A tyrosine on one helix of the target, an EVE domain-containing protein, is met by both chains of the antibody Fv examined here. All structures are computed rather than measured, and each reported change in binding reflects how a structure prediction model rates that variant's interface.

Target sequence: MAQYWLFKSEPTTFSIDNLIKSPRQTTCWEGVRNYQARNFMKFMNVGDLGFFYHSNTDPPAIVGIIKVVKAAYPDSFAFDSRSRYFDPRSAPDSPRWFLVDVQFVKKFPQALYLDQLRAIKGLEKMELLRKGSRLSIQPVHPEEWQRVLDFVQKNTKPSSTQK

Starting antibody: VH: EVQLVESGGSVVQPGRALRLSCAASGITFENFEDYWVRQAPGKGLEWLGVIFSAGGLIYYADSVKGRFTISRDNSKNTLYLQMNSLRIEDTAVYYCAKELGDDDDSYLESLVWGQGTTVTVSS VL: QSVLTQPRSVSGSPGQSVTISCTGTSSDFGRYMLASWYQQHPGKAPKFMIYDNNNRPSGVPDRFSGSKSGNTASLIISGLQAEDEADYYCSSFVGPKKYVFGGGTQLTVL

A model of the two together, with the target as the first chain:
């Protein structure tokens, strides 16, 4: 059974629309330099699903779904001294940082904004909503995943047939 | 000063249950990995499981999967190990260990161990 | 025993250097090998010495260092002191959800 994740990206750096326009709608997920987030990437399997979350924007939102299509491999940007992601402690034969490749699956017809997420019952323990959470890669429980999908589906259907 | 104190170790018969606690002091709750590790008399260290603060992910060693449960209560700053269906081979000193991250969470500052609590399973 | 193989014992003289090896046998070992090293004196809890193959946590003397080559991680102890006499354990993920300790190495300082 596939595991579920959430991936944060600043839309001015890399949005879901940038992913849609990428070759084969696929990109490597770069820039992870948090110890726990790195470990989560190493635990991902091909076929795992993730929410694409637009962070550090007004308003922040879950905007769609992506799929892991390549499992963790060494982050070569960590070896390049010209990269903003350079880490001199990381080496090709003992890499510390990792990438996964993700592919576009779905863009929600309407973004699911952070304030709306906080109002959904059953998401009280979701990592995204926890005060002080700083993880750009985080796990999502299957029941949390389903509640988000149920909300998106209900909010994309007509609520009334009276016209 | 960061300290971890395990408690709940005792002498019990096979088939019984026991709950161990690991109370942290000198630190606020952190977003890092916590471990249970045991050491049988005269033997090496054996990892039992890890709990991540994020997403409630918990991984277990095959030797204890299905019998042991790890949990954490952040309001009490306490890690738990619930041990069911205890066997003679579960006799060991049980340690908890807690990772402490650096200022930007890129590296570890330290990993703190408790002094252990002894569980003896005998008939 | 463990999928991480360590020598049972090593020895060295004060002021010398020793290397303790930790070799993985699983097919995923090279991919997931971010080794940690622990020191344990008799009757004491383990002490965290090295993580992610070569990083020293705060308070560990720089005469302790680590490296990795292929499927083998190494703990190098230079300038041996009598207090270094202890058991040493490596640990690592050896698969995506499998964390293990090596069998341990007894270091004797002669």
């Amino acid at each position: 059974m596939a595991q579920y994740w959430l991936f944060k990206s600043e839309p001015t750096t890399f949005s879901i629309d940038n992913l849609i326009k990428s070759p084969r709608q696929t990109t490597c997920w770069e820039g992870v330099r948090n110890y726990q987030a790195r470990n989560f990437m190493k635990f991902m399997n091909v076929g795992d699903l993730g929410f694409f979350y637009h962070s550090n924007t007004d308003p922040p939102a879950i905007v769609g779904i992506i799929k892991v299509v390549k499992a963790a491999y060494p982050d070569s940007f960590a070896f390049d001294s010209r990269s903003r992601y350079f880490d001199p402690r990381s080496a090709p034969d003992s890499p510390r940082w990792f990438l996964v490749d993700v592919q576009f699956v779905k863009k929600f017809p309407q973004a699911l904004y952070l304030d709306q997420l906080r109002a959904i019952k059953g998401l009280e323990k979701m990592e995204l909503l926890r005060k002080g959470s700083r993880l750009s890669i985080q796990p999502v429980h299957p029941e949390e995943w389903q509640r988000v999908l149920d909300f998106v589906q209900k909010n994309t259907k007509p609520s009334s047939t009276q016209k | 000063e960061v300290q971890l104190v395990e408690s709940g170790g005792s002498v019990v018969q096979p088939g019984r249950a026991l709950r161990l606690s690991c109370a942290a002091s000198g630190i606020t709750f952190e977003n890092f990995e916590d471990y249970w590790v045991r050491q049988a008399p005269g033997k090496g260290l054996e990892w039992l499981g890890v709990i991540f603060s994020a997403g409630g992910l918990i991984y277990y060693a095959d030797s204890v999967k299905g019998r042991f449960t790890i949990s954490r209560d952040n309001s009490k700053n306490t890690l738990y190990l619930q041990m069911n269906s205890l066997r003679i081979e579960d006799t060991a000193v049980y340690y908890c260990a807690k990772e402490l991250g650096d200022d930007d969470d890129s590296y570890l500052e330290s990993l703190v161990w408790g002094q252990g609590t002894t569980v003896t399973v005998s008939s | 025993q463990s999928v991480l193989t360590q020598p049972r014992s090593v020895s060295g003289s004060p002021g010398q250097s020793v290397t303790i090896s930790c070799t993985g046998t699983s097919s995923d070992f090279g991919r997931y090998m971010l080794a940690s090293w622990y020191q344990q004196h008799p009757g004491k809890a383990p002490k965290f010495m090295i993580y992610d193959n070569n990083n020293r946590p705060s308070g560990v003397p720089d005469r302790f260092s680590g490296s990795k080559s292929g499927n083998t991680a190494s703990l190098i102890i230079s300038g041996l002191q009598a207090e270094d006499e202890a058991d040493y354990y490596c640990s690592s993920f050896v698969g995506p959800k499998k964390y293990v300790f090596g069998g341990g190495t007894q270091l004797t300082v002669l």

Numbering is sequential along each chain. Antibody residues are marked heavy or light, and all others belong to the target. The tyrosine, Tyr35, touches heavy Phe32, heavy Leu108 and light Tyr51, and forms a backbone hydrogen bond with heavy Asp105. Heavy CDR-H2 covers Phe40 and Phe43, while light CDR-L2 makes polar contacts with Arg38, Ser94 and Arg96. Each mutant is built on and compared with the template, the best design so far.

## Heavy Leu111 to Ile, light Arg31 to Ala

This mutant is superior by the score and becomes the template. Heavy position 111, in CDR-H3, has no lasting target contact with either side chain. Light Arg31, in CDR-L1, also had none, and the alanine only grazes Pro95. Elsewhere, heavy Ala54 gains contact with Pro139. These small differences do not explain the improvement or show which change is responsible.

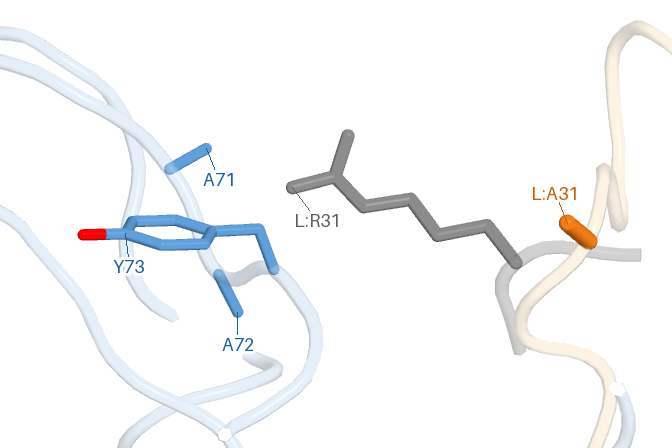
Light Arg31 to Ala near Ala71, Ala72 and Tyr73, with the old side chain gray, the new one orange and target residues blue. Here and below, any dashes link polar atoms that lie close in one sampled model; the description keeps to bonds found in a majority of the models.

## Heavy Glu99 to Asp, heavy Leu108 to Tyr

The calculation strongly disfavors this pair of CDR-H3 changes. In the template, heavy Glu99 brushes Tyr35 and heavy Leu108 rests against it. The mutant cannot be placed reliably on the target, so no new contacts can be described. Shortening the acid or enlarging the leucine could each disturb the fit around Tyr35.

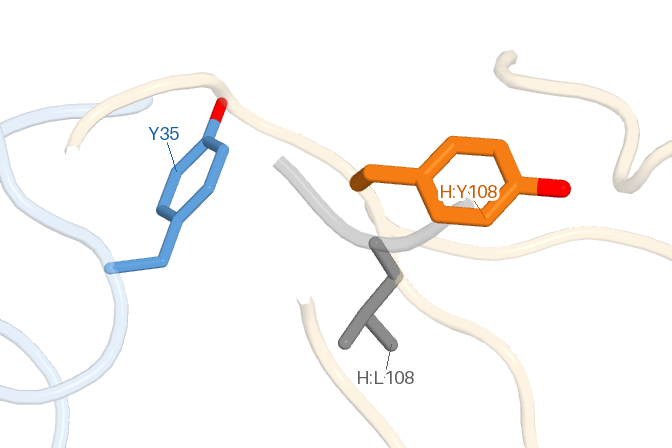
Heavy Leu108 to Tyr beside Tyr35.

## Heavy Asn31 to Leu, light Leu34 to Phe

Predicted affinity decreases. Heavy Asn31 in CDR-H1 hydrogen-bonds to Arg130, whereas leucine, lacking a polar side chain, bonds only through its backbone, to Gln36. In CDR-L1, light Phe34 keeps the leucine's contact with Lys42 and also reaches Phe98. The added aromatic contact may fail to repay the lost bond, or may itself be unhelpful.

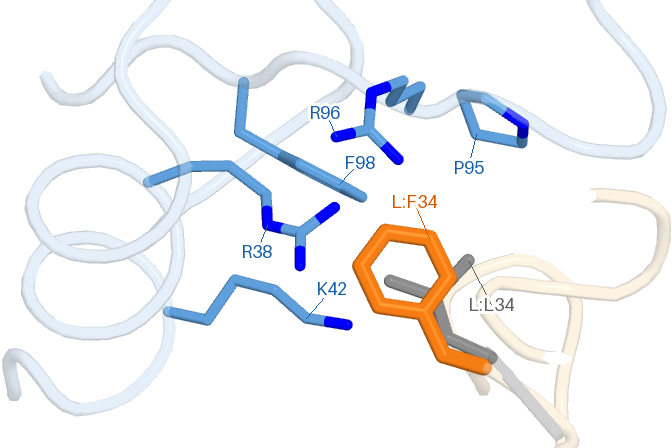
Light Leu34 to Phe among Arg38, Lys42, Pro95, Arg96 and Phe98.

## Heavy Glu99 to Lys

The charge reversal is inferior by the score. Lysine touches Tyr35 as lightly as glutamate did, but contacts further along CDR-H3 disappear: heavy Ser106 loses its bond to the Arg33 backbone, and heavy Tyr107 leaves Asp87 and Arg89. Despite small gains elsewhere, this suggests that the glutamate helps position the loop.

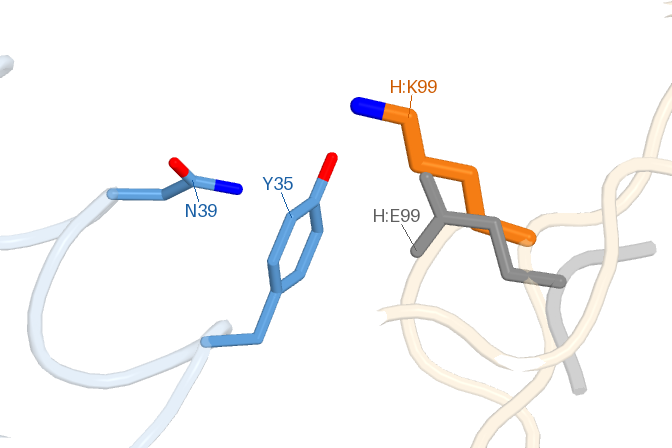
Heavy Glu99 to Lys near Tyr35 and Asn39.

## Heavy Leu108 to Tyr, light Leu34 to Trp

Predicted affinity falls sharply. Large aromatics replace the leucines that lay against Tyr35 and Lys42, respectively, and no dependable binding orientation emerges. Both mutants carrying heavy Tyr108 have now behaved this way, which suggests crowding beside Tyr35, although the tryptophan may contribute too.

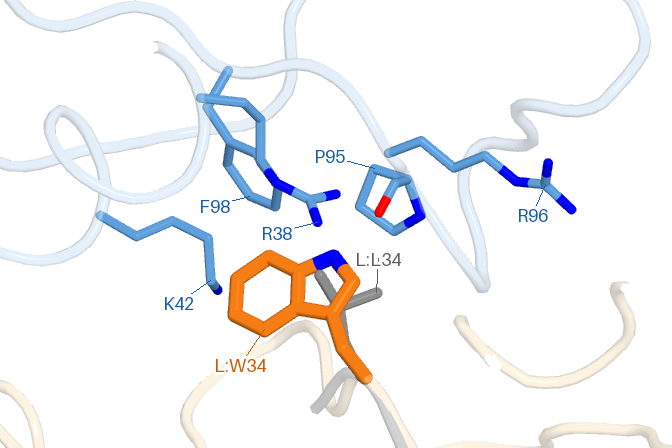
Light Leu34 to Trp, laid onto the template's pose, among Arg38, Lys42, Pro95, Arg96 and Phe98.

## Light Asn54 to Lys

This CDR-L2 change is disfavored by the calculation. The asparagine hydrogen-bonded to Arg96; the lysine instead forms a salt bridge with Asp93 and lies along Ser94. Heavy Ser106 and heavy Tyr107 again lose their bonds to Arg33 and Asp87. A neutral hydrogen-bond acceptor probably suits the neighborhood of Arg96 better than another positive charge, even one that finds an acidic partner.

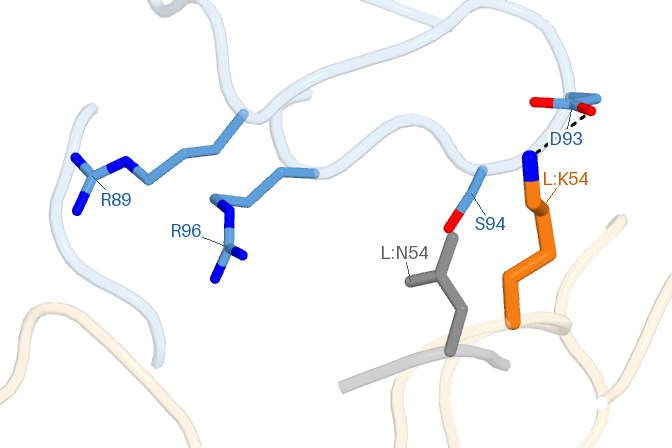
Light Asn54 to Lys with Arg89, Asp93, Ser94 and Arg96.

## Heavy Ser106 to Leu, light Asn55 to Glu

The score is essentially unchanged, and the template stays. Heavy Leu106 keeps the contact with Trp97 but trades the serine's bond to the Arg33 backbone for packing against that residue. Light Glu55 turns the asparagine's hydrogen bonds with Arg89 and Arg96 into salt bridges, while heavy Tyr107 loses its bond to Asp87. Gains and losses may cancel, or neither change may matter much.

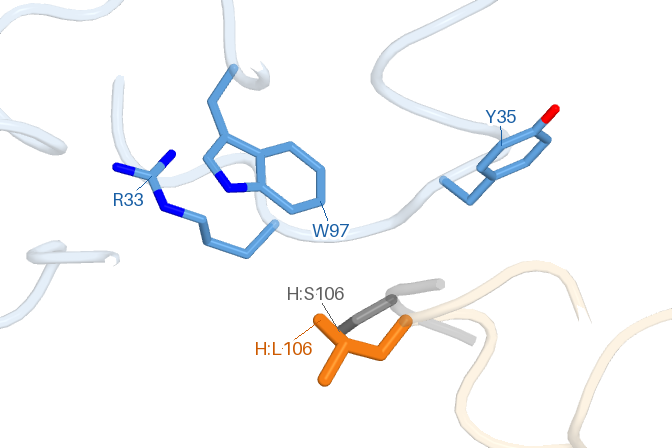
Heavy Ser106 to Leu beside Arg33, Tyr35 and Trp97.

## Light Asp52 to Asn, light Asn54 to Lys

Together these changes lower predicted affinity. Neutralizing light Asp52 removes its salt bridge with Arg38, and the asparagine makes a backbone hydrogen bond to Ser94 instead. Light Lys54 again exchanges Arg96 for Asp93 and Ser94. Because the lysine was already disfavored alone, the cost of losing the aspartate remains uncertain.

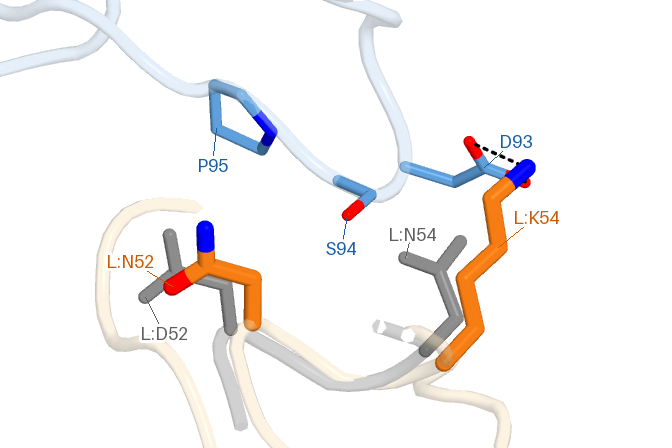
Light Asp52 to Asn and light Asn54 to Lys near Asp93, Ser94 and Pro95, with the old binder laid onto the new pose.

## Heavy Asn31 to Gly, heavy Ser106 to Tyr

The mutant is inferior by the score. Glycine gives up the hydrogen bond to Arg130 and gains nothing in return. Heavy Tyr106 leaves Arg33 and Trp97 and pairs its backbone with that of Tyr35, while heavy Phe32 loses Tyr35 and heavy Ala54 loses Phe40. Both replacements of heavy Asn31 have accompanied a decline, consistent with a useful bond to Arg130, though neither was made alone.

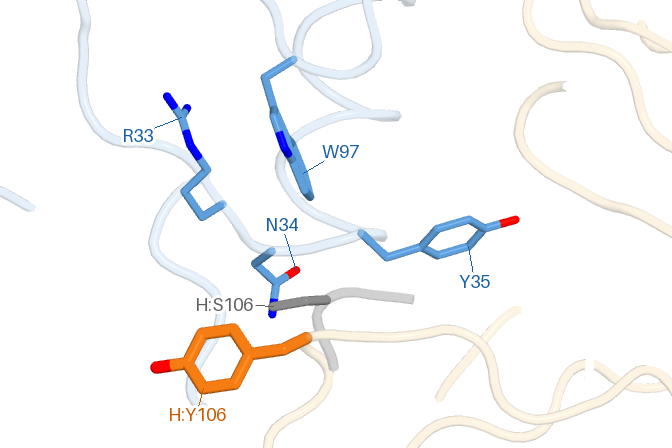
Heavy Ser106 to Tyr with Arg33, Asn34, Tyr35 and Trp97.

## Heavy Leu108 to Ile, light Asn55 to His

A large decrease in predicted affinity follows. Heavy Ile108 still sits against Tyr35, but light Tyr51, a framework residue, no longer does. Light His55 only skims Arg89 and Arg96, to which the asparagine was hydrogen-bonded. Weaker pairing with the arginines and altered packing around Tyr35 are both plausible causes.

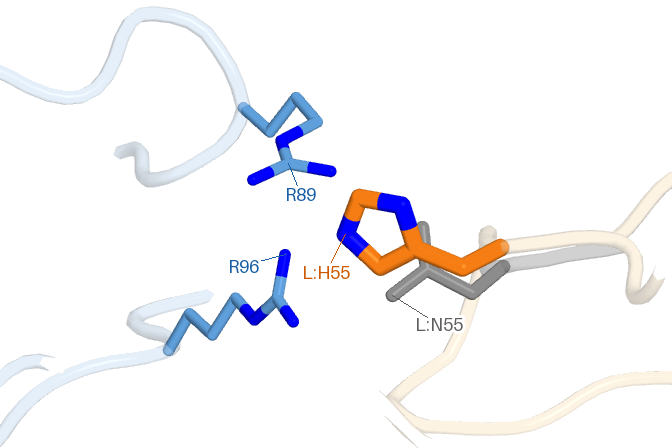
Light Asn55 to His facing Arg89 and Arg96.

## Light Asp52 to Gln, light Asn55 to Met

The calculation disfavors this combination. Light Gln52 makes only glancing contact with Arg38, Ser94 and Arg96 in place of the salt bridge to Arg38. Light Met55 loses the bonds to Arg89 and Arg96, and light Tyr51 again leaves Tyr35. These arginines appear to prefer well-placed oxygen atoms, which would also explain why glutamate was tolerated at light position 55.

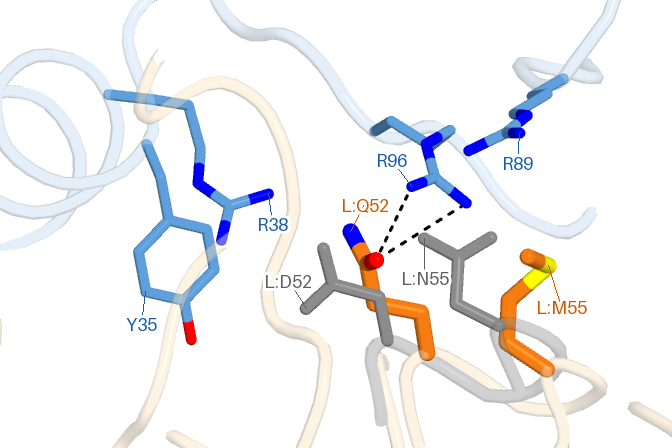
Light Asp52 to Gln and light Asn55 to Met with Tyr35, Arg38, Arg89 and Arg96.

## Heavy Glu30 to Arg

Predicted affinity increases, and the mutant becomes the template. The glutamate in CDR-H1 had no persistent target contact, and the arginine merely brushes Arg134, while heavy Ala54 loses Pro139. The gain belongs to this single change, but the contacts do not account for it.

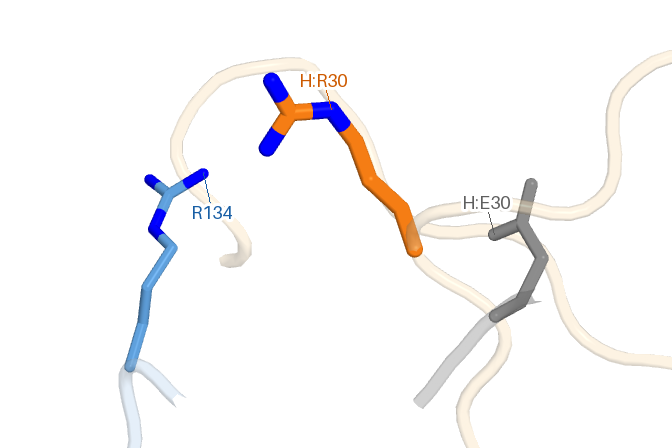
Heavy Glu30 to Arg near Arg134.

## Heavy Leu108 to Val, light Phe93 to Leu

By the score, this mutant is inferior. Heavy Val108 stays against Tyr35, and light Leu93 in CDR-L3 keeps the contact with Phe43 and adds Lys42. However, heavy Phe32 loses Tyr35, and heavy Arg30 moves close to the like-charged Arg130. The smaller side chains may fill the space beside the target's rings less well.

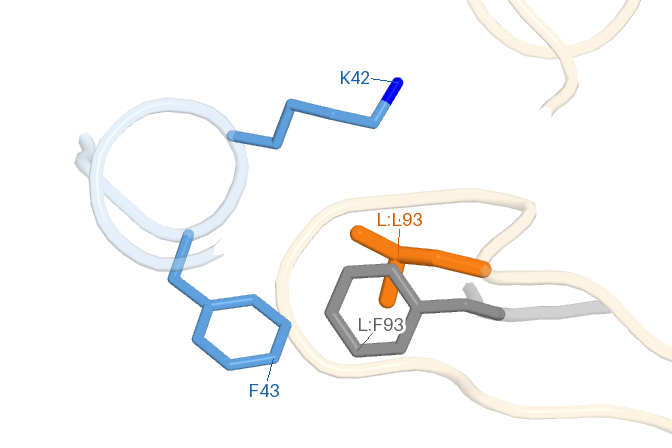
Light Phe93 to Leu beside Lys42 and Phe43.

## Heavy Ala54 to Glu, heavy Tyr59 to Phe

These CDR-H2 changes are disfavored by the calculation. The alanine nestled against Phe40 and Glu127. Glutamate gains a salt bridge with Arg130 and contact with Leu135, but brings its negative charge close to Glu127, and heavy Gly55 loses its backbone bond to His141. Heavy Phe59 rests on Phe43, whereas the tyrosine lightly touched Gln3. Repulsion from Glu127 is a likely cost, though the missing hydroxyl may also matter.

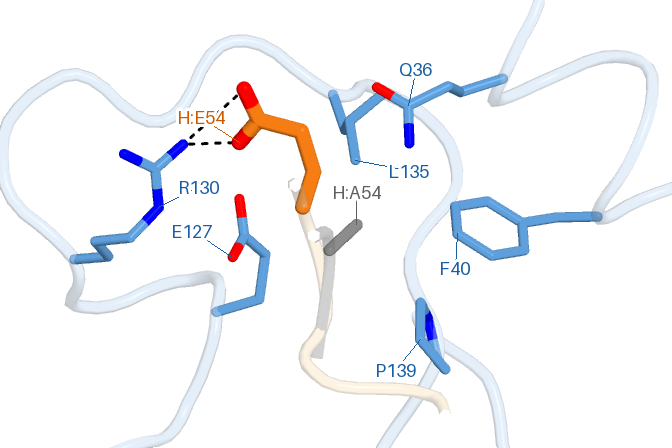
Heavy Ala54 to Glu among Gln36, Phe40, Glu127, Arg130, Leu135 and Pro139.

## Heavy Glu99 to Leu

Predicted affinity drops. Leucine packs against Tyr35 more fully than glutamate did, yet heavy Ser53 loses its hydrogen bond to Gln36. With lysine and leucine each disfavored alone, and aspartate disfavored in a pair, the glutamate seems to offer a combination of charge and length that matters beyond its slight direct contact.

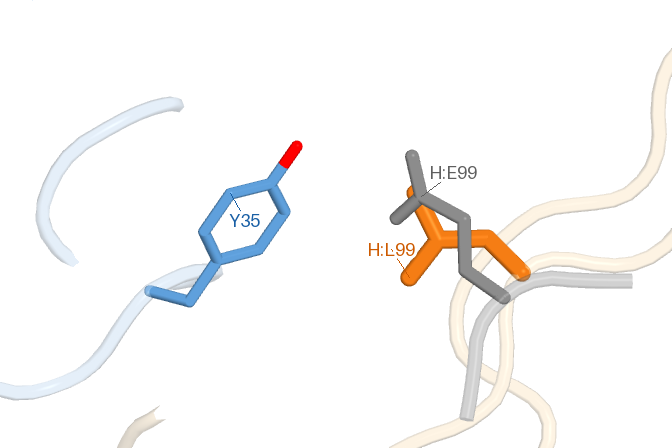
Heavy Glu99 to Leu beside Tyr35.

## Heavy Ala54 to Val, heavy Asp105 to Gly

The calculation favors this mutant, which becomes the template. Heavy Val54 keeps Glu127 and exchanges Phe40 for Pro139, adding nonpolar bulk without charge. Heavy Gly105 gives up the aspartate's salt bridge with Arg134, but extends its backbone bonding from Tyr35 to Asn34 and Gln36. Glycine's flexibility may let the loop settle closer to the helix. Heavy Arg30 now forms a salt bridge with Glu127, despite lying against Arg130, while heavy Phe32 leaves Tyr35. Neither change can be credited alone.

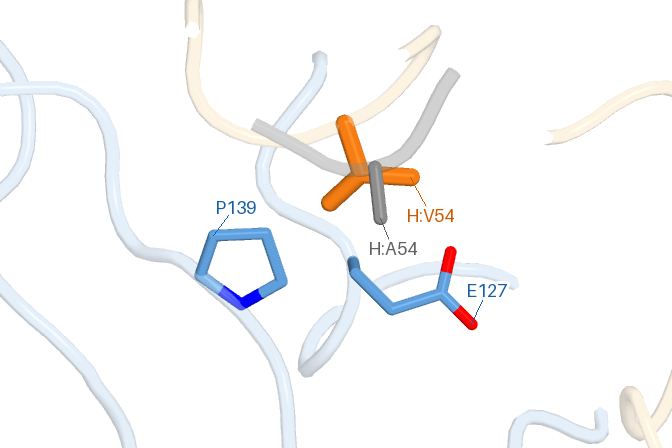
Heavy Ala54 to Val with Glu127 and Pro139, the old binder laid onto the new pose.

## Heavy Arg30 to Glu, light Lys97 to Gly

This mutant is far inferior by the score. Restoring glutamate removes the salt bridge with Glu127 and the packing against Arg130, and heavy Asp103 loses its backbone bond to Arg130. In CDR-L3, light Lys97 only grazed Gln3, Phe43 and Asn45, and glycine is similarly marginal at Lys42 and Phe43. The result agrees with the earlier preference for heavy Arg30, although glycine may also loosen its own loop.

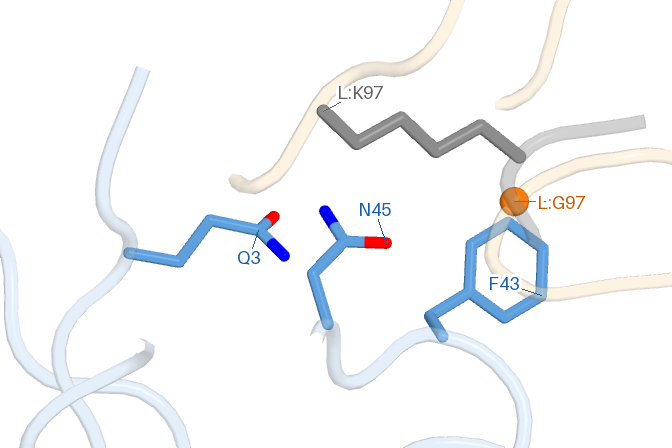
Light Lys97 to Gly near Gln3, Phe43 and Asn45.

## What the predictions favor

The best design carries heavy Glu30 to Arg, Ala54 to Val, Asp105 to Gly and Leu111 to Ile, with light Arg31 to Ala. It is far superior to the start by the score, and its interface is predicted with confidence.

Final antibody: VH: EVQLVESGGSVVQPGRALRLSCAASGITFRNFEDYWVRQAPGKGLEWLGVIFSVGGLIYYADSVKGRFTISRDNSKNTLYLQMNSLRIEDTAVYYCAKELGDDDGSYLESIVWGQGTTVTVSS VL: QSVLTQPRSVSGSPGQSVTISCTGTSSDFGAYMLASWYQQHPGKAPKFMIYDNNNRPSGVPDRFSGSKSGNTASLIISGLQAEDEADYYCSSFVGPKKYVFGGGTQLTVL

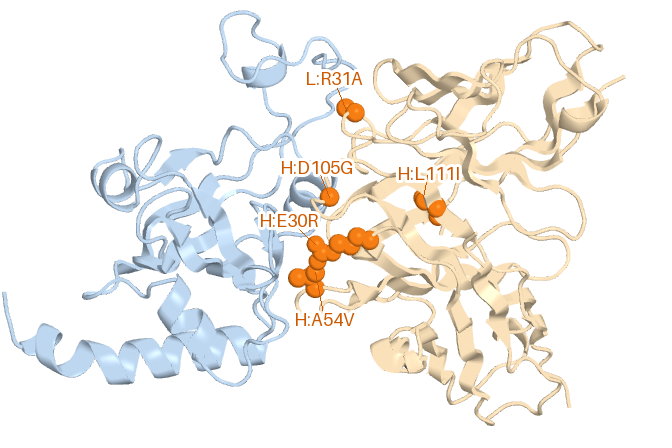
The final complex, with the target pale blue, the binder pale orange and side chains that differ from the start as orange spheres.

The predictions favor a close fit around Tyr35, supplied by heavy Leu108, light Tyr51 and the backbone of heavy Gly105, with heavy Glu99 retained nearby. Phe40 and Phe43 are covered by heavy Phe52, with heavy Tyr59, light Phe93 and light Tyr99 adding aromatic contact at Phe43. Near Glu127, the calculation prefers arginine at heavy position 30 and a small nonpolar side chain at heavy position 54, which joins heavy Leu57 against Pro139. The target's arginines are best met by acids or amides: light Asp52 at Arg38, heavy Asp104 at Arg134, and light Asn54 and Asn55, which bonded to Arg96 in earlier templates.

The predictions argue against lysine at light position 54 and lysine or leucine at heavy position 99. Less certainly, since these changes came in pairs, they argue against replacing heavy Leu108 or heavy Asn31, large aromatics at light position 34, removing the charge of light Asp52, and an acid beside Glu127. A new salt bridge or added packing is not enough by itself, and should be weighed against the contacts lost around it.